# Designing an antibody Fv against a putative bacterial endonuclease

Target sequence: MSYFVYILKSLKDGGFYIGHTKNVGERLRQHNLGKVRSTRGRRPLKLIYVEEFTTRSEAFKRESFLKSPEGYFEKLRIIERFNK

Starting Fv, with heavy (HC) and light (LC) chains each numbered sequentially: VH: QVQLTESGPGLVAPSQSLSITCTVSGFSSTYTHIHWVRQPPGKGLEWLVVIDFNDDPDYNSALKSRLSISKDNSKSQVFLKMNSLQTDDTAMYYCARNVSMGYWGQGTTLTVSS VL: DIELTQSPATLSVTPGDSVSLSCRASQSKSTTSHWYQQKSHESPRLLIKYTSSQHSGIPSRFSGSGSGTDFTLSINSVETEDFGMYFCQQLSKQEYTFGGGTKLEIK

Co-folded model of the target and the binder:
Amino acid sequence: MSYFVYILKSLKDGGFYIGHTKNVGERLRQHNLGKVRSTRGRRPLKLIYVEEFTTRSEAFKRESFLKSPEGYFEKLRIIERFNK
Amino acid sequence: QVQLTESGPGLVAPSQSLSITCTVSGFSSTYTHIHWVRQPPGKGLEWLVVIDFNDDPDYNSALKSRLSISKDNSKSQVFLKMNSLQTDDTAMYYCARNVSMGYWGQGTTLTVSS
Amino acid sequence: DIELTQSPATLSVTPGDSVSLSCRASQSKSTTSHWYQQKSHESPRLLIKYTSSQHSGIPSRFSGSGSGTDFTLSINSVETEDFGMYFCQQLSKQEYTFGGGTKLEIK
Repeated sequence: MSYFVYILKSLKDGGFYIGHTKNVGERLRQHNLGKVRSTRGRRPLKLIYVEEFTTRSEAFKRESFLKSPEGYFEKLRIIERFNK
Repeated sequence: QVQLTESGPGLVAPSQSLSITCTVSGFSSTYTHIHWVRQPPGKGLEWLVVIDFNDDPDYNSALKSRLSISKDNSKSQVFLKMNSLQTDDTAMYYCARNVSMGYWGQGTTLTVSS
Repeated sequence: DIELTQSPATLSVTPGDSVSLSCRASQSKSTTSHWYQQKSHESPRLLIKYTSSQHSGIPSRFSGSGSGTDFTLSINSVETEDFGMYFCQQLSKQEYTFGGGTKLEIK
């Protein structure tokens, strides 16, 4: 069983979204169908990064870190490497 | 449980091409990274290539001219091809999954010998 | 290309000892380090990711630290099952470079 932290790039505004899920494909579909309020107006969304974890707790901690001030430079490093 | 299995020809002659396959059992997501890493007998690990979910590879720059990677998501398989084999390409070849390579196959041995 | 130097090449210890393994990059770059263990005739096993985060299922006696060009794997109270090879890996922009390895062996 795997849990994923993912980063989306908005092709509309060039900004990013960070989340976690058990199913990246379905979650990406939900974002692009406008079913996720925070990204509805930012479509289309492109997946740029995925990271796999064994437990949901690990994925949640990673997502929370990347969203925090403490994780800002790590987030930028990921974007620089994986925003292709 | 994620499992990776490498399969290949075992023995090939110099100057020929290699094709090896990584089959991912329980591979339910195309949204991950698959790496190839090799290890010559008695030596360290050498990263070869990664392919991401967009089929966009990054190659070891020293080997890029001889390598190609592709995948078939319907079969849960990733393919490594290497041209112009030399005897020093003899190694154990591994596939690994995730950015941090938390899942490894058992490896498949390639011997390049006349 | 970035070169990684692992030291020492071989470390002979008695079970119960605490040890540190070094990984040094030849150039100063903003990177992170992963650490892998490989026992004889086995595939590599991820121990530490992102410099200091334990991979799931790894014993707490393994820890990582470092910054800049210098990274360390520490093993507190080595057990007999810990003998084998240890590889560091540093991620640069497009490549996943491995160090040459440190052999941990029984004294």

All structures and effects on binding described here are computed predictions, and none has been tested by experiment.

## Trial 1: HC Ser29→Arg

The first swap places a long, positive side chain in CDR-H1, where HC Ser29 has no stable contact with the target. The calculation disfavors it, and the starting design is retained. Arginine finds no lasting partner either, so the contacts do not explain the loss.

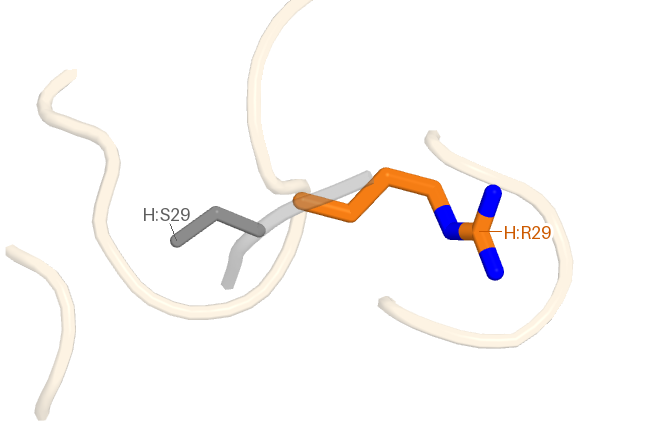
HC Ser29→Arg, with the old binder overlaid on the new pose, the old side chain gray and the new one orange; target residues, blue elsewhere, are too distant to appear. Each close-up shows one of several predicted models, with close polar atoms joined by dashes; only those that persist from model to model count as bonds in the text.

## Trial 2: LC Glu95→Asp

LC Glu95 in CDR-L3 only grazes target Arg81. The calculation is indifferent to shortening it, and the swap is not kept. Aspartate makes no persistent contact, although LC Lys93 now lies against target Glu80. The original contact probably contributes little.

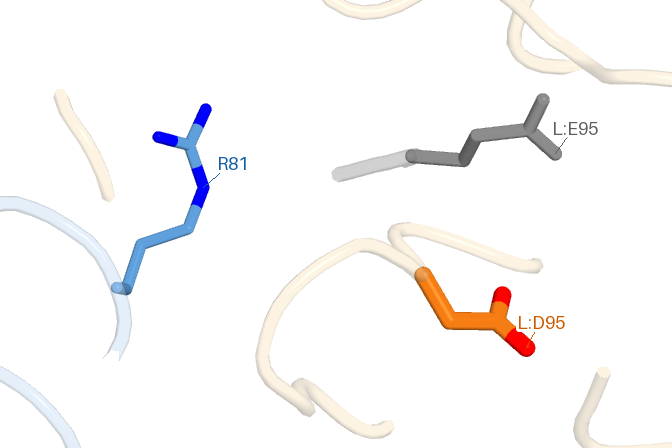
LC Glu95→Asp beside target Arg81.

## Trial 3: HC Thr32→Asp

HC Thr32 in CDR-H1 hydrogen-bonds to target Glu52. Replacing it with aspartate is disfavored. The new carboxylate sits close to that of Glu52, and HC Asn98 loses its packing against the same residue. Trading a hydrogen bond for charge repulsion is the likely cost.

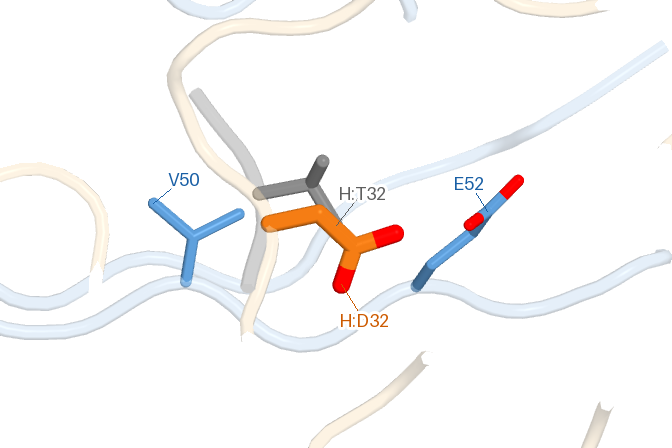
HC Thr32→Asp with target Val50 and Glu52.

## Trial 4: HC Val99→Tyr

In CDR-H3, HC Val99 rests against target Tyr49. The calculation disfavors the larger tyrosine. Its ring meets target Glu51 and Phe82 instead, while LC Gln94 gains contact with target Arg81. The added contacts bring no net benefit, perhaps because a compact side chain fits this space better.

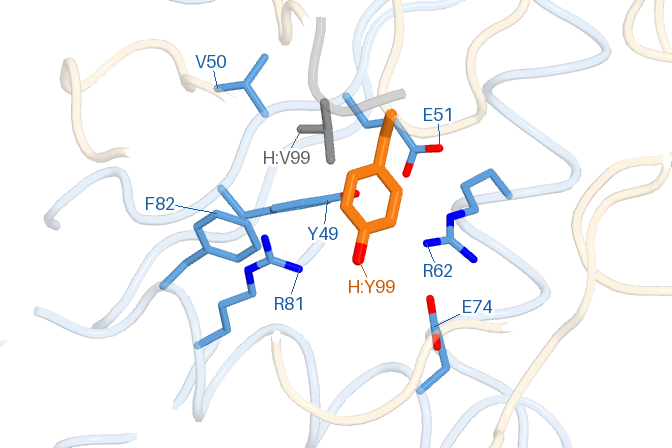
HC Val99→Tyr among target residues including Tyr49, Glu51, Arg81 and Phe82.

## Trial 5: LC Ser52→Asp

This swap adds negative charge to CDR-L2, where LC Ser52 has no regular partner on the target. The prediction is essentially unchanged, so serine stays. Aspartate also fails to engage the target, which probably leaves its charge with little influence.

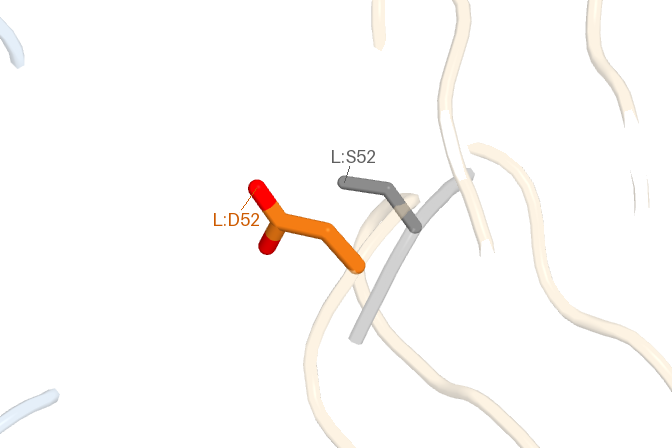
LC Ser52→Asp, with no target residue near enough to show.

## Trial 6: HC Asn98→Leu

HC Asn98 in CDR-H3 nestles against target Glu52 and hydrogen-bonds to its backbone. Leucine, similar in size but nonpolar, is strongly disfavored by the calculation. The variant cannot be placed reliably on the target, so its contacts are unknown. A plausible cause is that leucine's side chain cannot replace the amide's hydrogen bond.

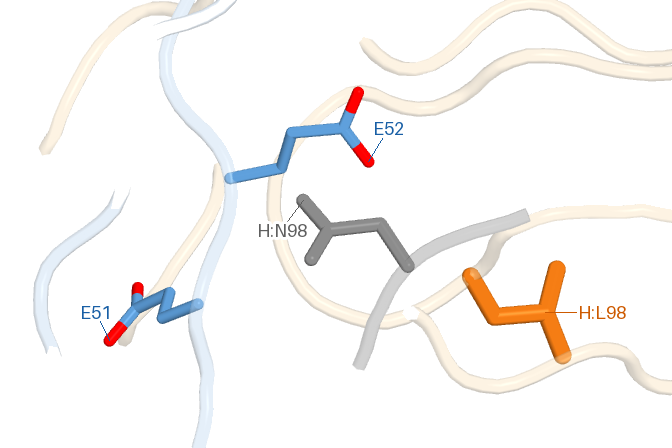
HC Asn98→Leu overlaid on the earlier design's pose, with target Glu51 and Glu52.

## Trial 7: HC Tyr31→Arg

The ring of HC Tyr31 in CDR-H1 covers target Val24, Gly25 and Leu47. The calculation strongly disfavors arginine here, and no dependable binding arrangement emerges. This nonpolar patch probably suits an aromatic ring much better than a flexible, charged side chain.

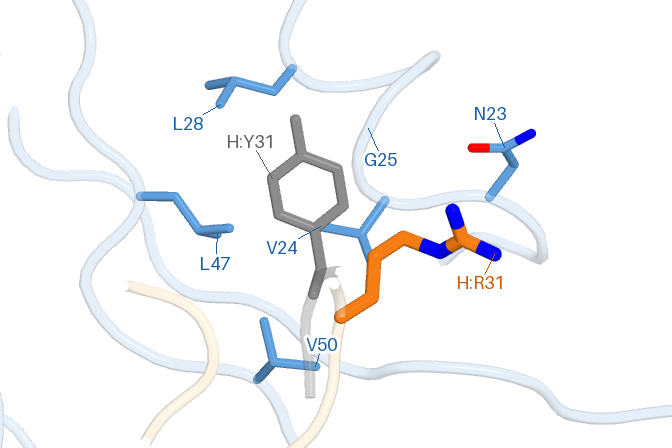
HC Tyr31→Arg near target residues including Val24, Gly25 and Leu47.

## Trial 8: HC Tyr31→Gln

Neutral glutamine now replaces the same ring over target Val24, Gly25 and Leu47. This swap is disfavored. Of those contacts, only Val24 survives. Elsewhere, target Arg81 loses its hold on LC Tyr96 and forms a salt bridge with HC Asp56, while HC Tyr103 hydrogen-bonds to target Thr54. These gains apparently cannot make up for the lost packing.

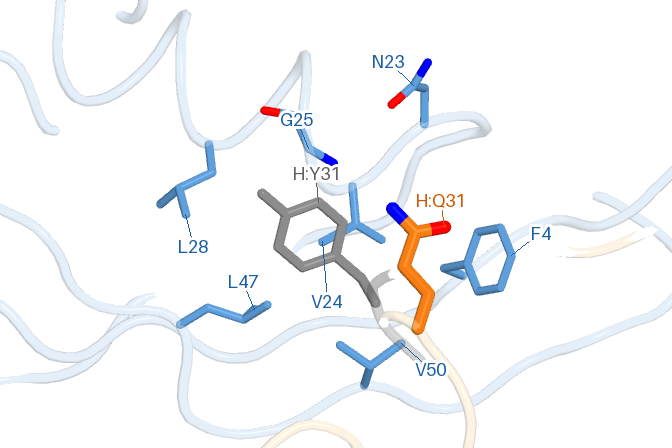
HC Tyr31→Gln with nearby target residues, including Val24, Gly25, Leu47 and Val50.

## Trial 9: HC Pro57→Ala

HC Pro57 in CDR-H2 makes no sustained contact with the target. Alanine is favored by the calculation, and this variant becomes the best design so far. Alanine has no stable contact either, but HC Phe27 now touches target Ser2, and LC Lys93 forms a salt bridge with target Glu80. Removing proline's backbone constraint may let the Fv settle differently, though the local contacts offer no direct explanation.

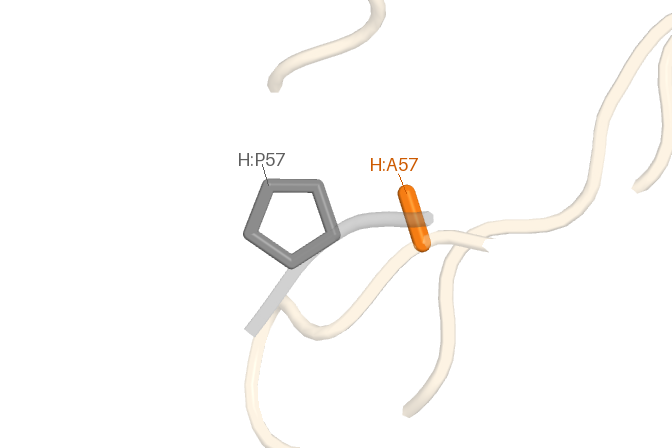
HC Pro57→Ala, with no target residue within drawing range.

## Trial 10: HC Tyr31→Lys

With HC Ala57 in place, HC Tyr31 contacts target Val50 as well as Val24, Gly25 and Leu47. Swapping it for lysine is strongly disfavored, and the modeled complex is too uncertain to assign contacts. As with arginine, the likely problem is losing the ring while bringing charge to a nonpolar surface.

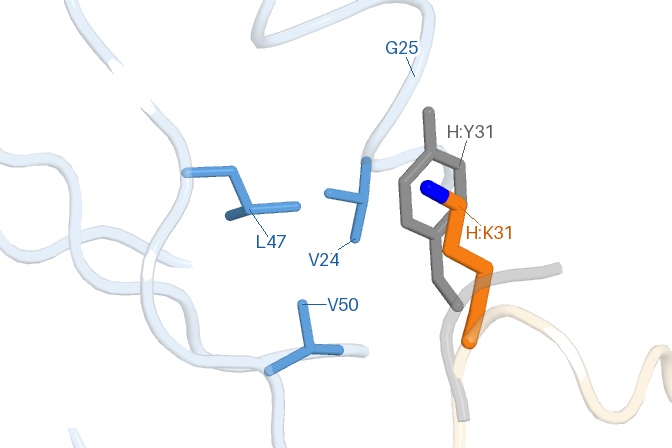
HC Tyr31→Lys with target Val24, Gly25, Leu47 and Val50.

## Trial 11: HC Asp52→Tyr

HC Asp52 in CDR-H2 just brushes target Phe82. The calculation strongly favors tyrosine, which joins HC Ala57 in the best design so far.

The new ring packs against Phe82, probably a much better match for that hydrophobic side chain than a carboxylate. Nearby, HC Asp56 gains salt bridges to target Arg81 and Lys84, and the HC Ala57 backbone hydrogen-bonds to Arg81. In exchange, HC Val99 leaves target Tyr49, and LC Lys93 loses its links to target Glu80 and Arg81. The benefit may therefore reflect both the ring itself and closer engagement of CDR-H2.

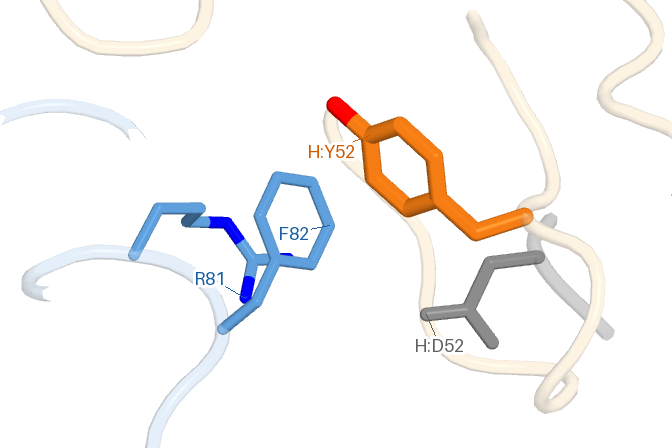
HC Asp52→Tyr beside target Arg81 and Phe82.

## Trial 12: HC His33→Gln

In the best design so far, HC His33 of CDR-H1 hydrogen-bonds to the backbone of target Val50. Glutamine is disfavored. It only skims target Tyr49 and Val50, and packing is also lost between HC Tyr31 and target Val50, HC Phe53 and target Tyr49, and HC Val99 and target Glu51. Histidine's rigid ring may position a hydrogen bond that holds the surrounding loops against this strand.

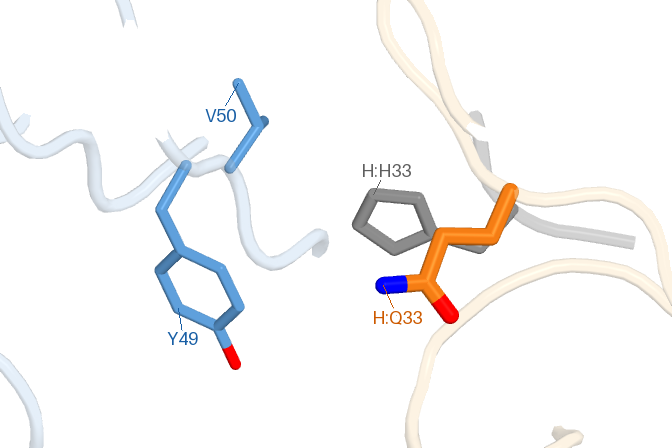
HC His33→Gln with target Tyr49 and Val50.

## Trial 13: LC Lys29→Ala

LC Lys29 in CDR-L1 has no enduring contact with the target. Trimming it to alanine is neither favored nor disfavored, and lysine is retained. Alanine is likewise unengaged, suggesting that this position matters little to the interface.

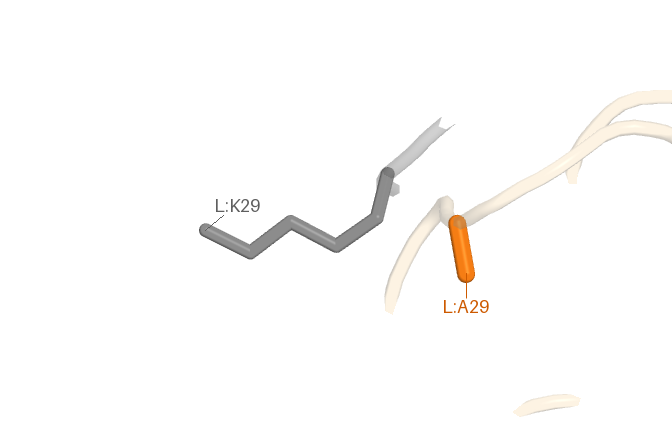
LC Lys29→Ala, with no target residue close enough to draw.

## Trial 14: HC Phe53→Val

HC Phe53 in CDR-H2 lies along target Leu47, Ile48, Tyr49 and Val50. The calculation rates valine about equally, so phenylalanine stays. Valine reaches all of these but Val50. HC His33 gains packing against target Tyr49 and Val50, as does HC Tyr52 against target Arg81, while HC Tyr31 loses Val50 and HC Asp56 loses its salt bridge to target Lys84. A smaller hydrophobic residue seems sufficient when its neighbors adjust.

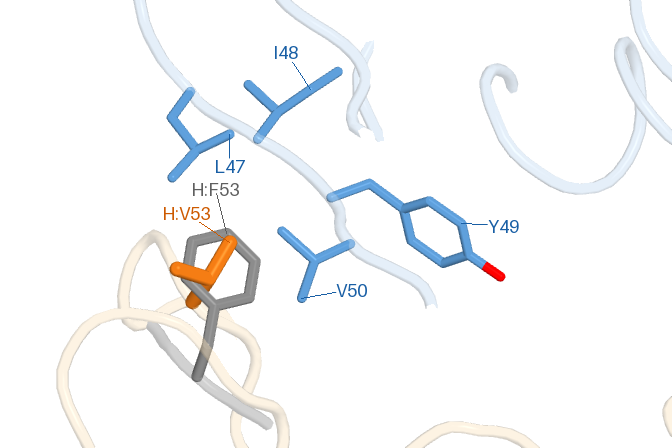
HC Phe53→Val along target Leu47, Ile48, Tyr49 and Val50.

## Trial 15: HC Phe27→Tyr

This swap adds a hydroxyl to HC Phe27, which touches target Ser2 from CDR-H1. The computed outcome is neutral, and the swap is not adopted. Tyrosine instead contacts target Met1 and hydrogen-bonds to its backbone. Chain ends are often mobile, which may explain why the new bond brings no clear advantage.

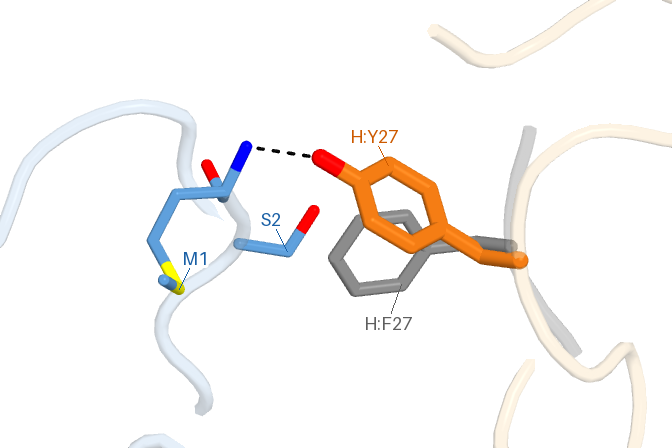
HC Phe27→Tyr near target Met1 and Ser2.

## Trial 16: HC Tyr31→Phe

Here HC Tyr31 loses its hydroxyl but keeps the ring that covers target Val24, Gly25, Leu47 and Val50. The calculation shows no clear preference, and tyrosine remains. Phenylalanine preserves all these contacts. Set beside the arginine, glutamine and lysine results, this suggests that the ring matters and the hydroxyl is dispensable.

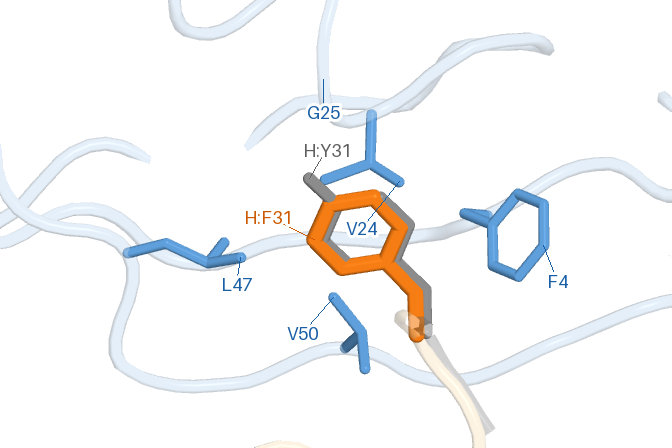
HC Tyr31→Phe with target Phe4, Val24, Gly25, Leu47 and Val50.

## The resulting design

The best design overall carries HC Asp52→Tyr/Pro57→Ala. The calculation strongly favors it over the starting Fv, and its interface is modeled with confidence.

Final sequence: VH: QVQLTESGPGLVAPSQSLSITCTVSGFSSTYTHIHWVRQPPGKGLEWLVVIYFNDDADYNSALKSRLSISKDNSKSQVFLKMNSLQTDDTAMYYCARNVSMGYWGQGTTLTVSS VL: DIELTQSPATLSVTPGDSVSLSCRASQSKSTTSHWYQQKSHESPRLLIKYTSSQHSGIPSRFSGSGSGTDFTLSINSVETEDFGMYFCQQLSKQEYTFGGGTKLEIK

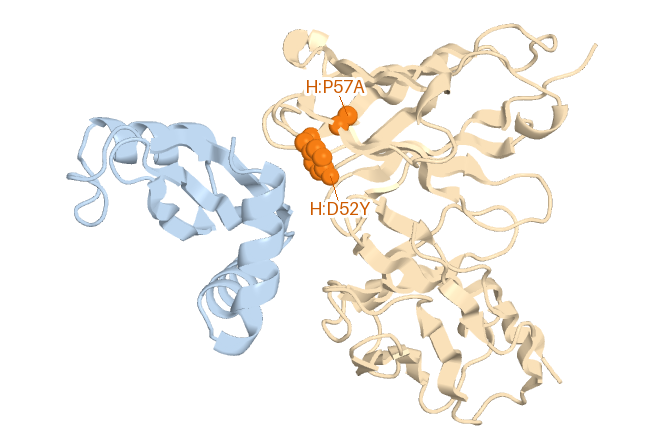
The final complex, with the target pale blue, the Fv pale orange and the HC Asp52→Tyr/Pro57→Ala side chains as orange spheres.

## What this target wants from a binder

The predictions favor hydrophobic packing by the heavy chain: an aromatic ring at HC 31 over target Val24, Gly25, Leu47 and Val50, tyrosine at HC 52 against target Phe82, and phenylalanine or valine at HC 53 along the strand around target Ile48. Alanine is preferred to proline at HC 57, and HC Tyr52 is assessed only in its presence.

Polar contacts complete the modeled interface. HC His33 and Asn98 hydrogen-bond to the target backbone at Val50 and Glu52, and both are preferred to the replacements tried. HC Asp56 and Asp58 pair with target Arg81, with Asp56 also reaching Lys84. HC Arg97 pairs with target Glu52 and LC Lys49 with target Glu58, while LC Tyr50 hydrogen-bonds to target Glu51, although no swap tests these residues or the two aspartates.

The predictions argue against charged or flexible polar residues at HC 31, a negative charge at HC 32 beside target Glu52, a bulky ring at HC 99, and swaps that sacrifice the hydrogen bonds from HC 33 and 98 to the target backbone.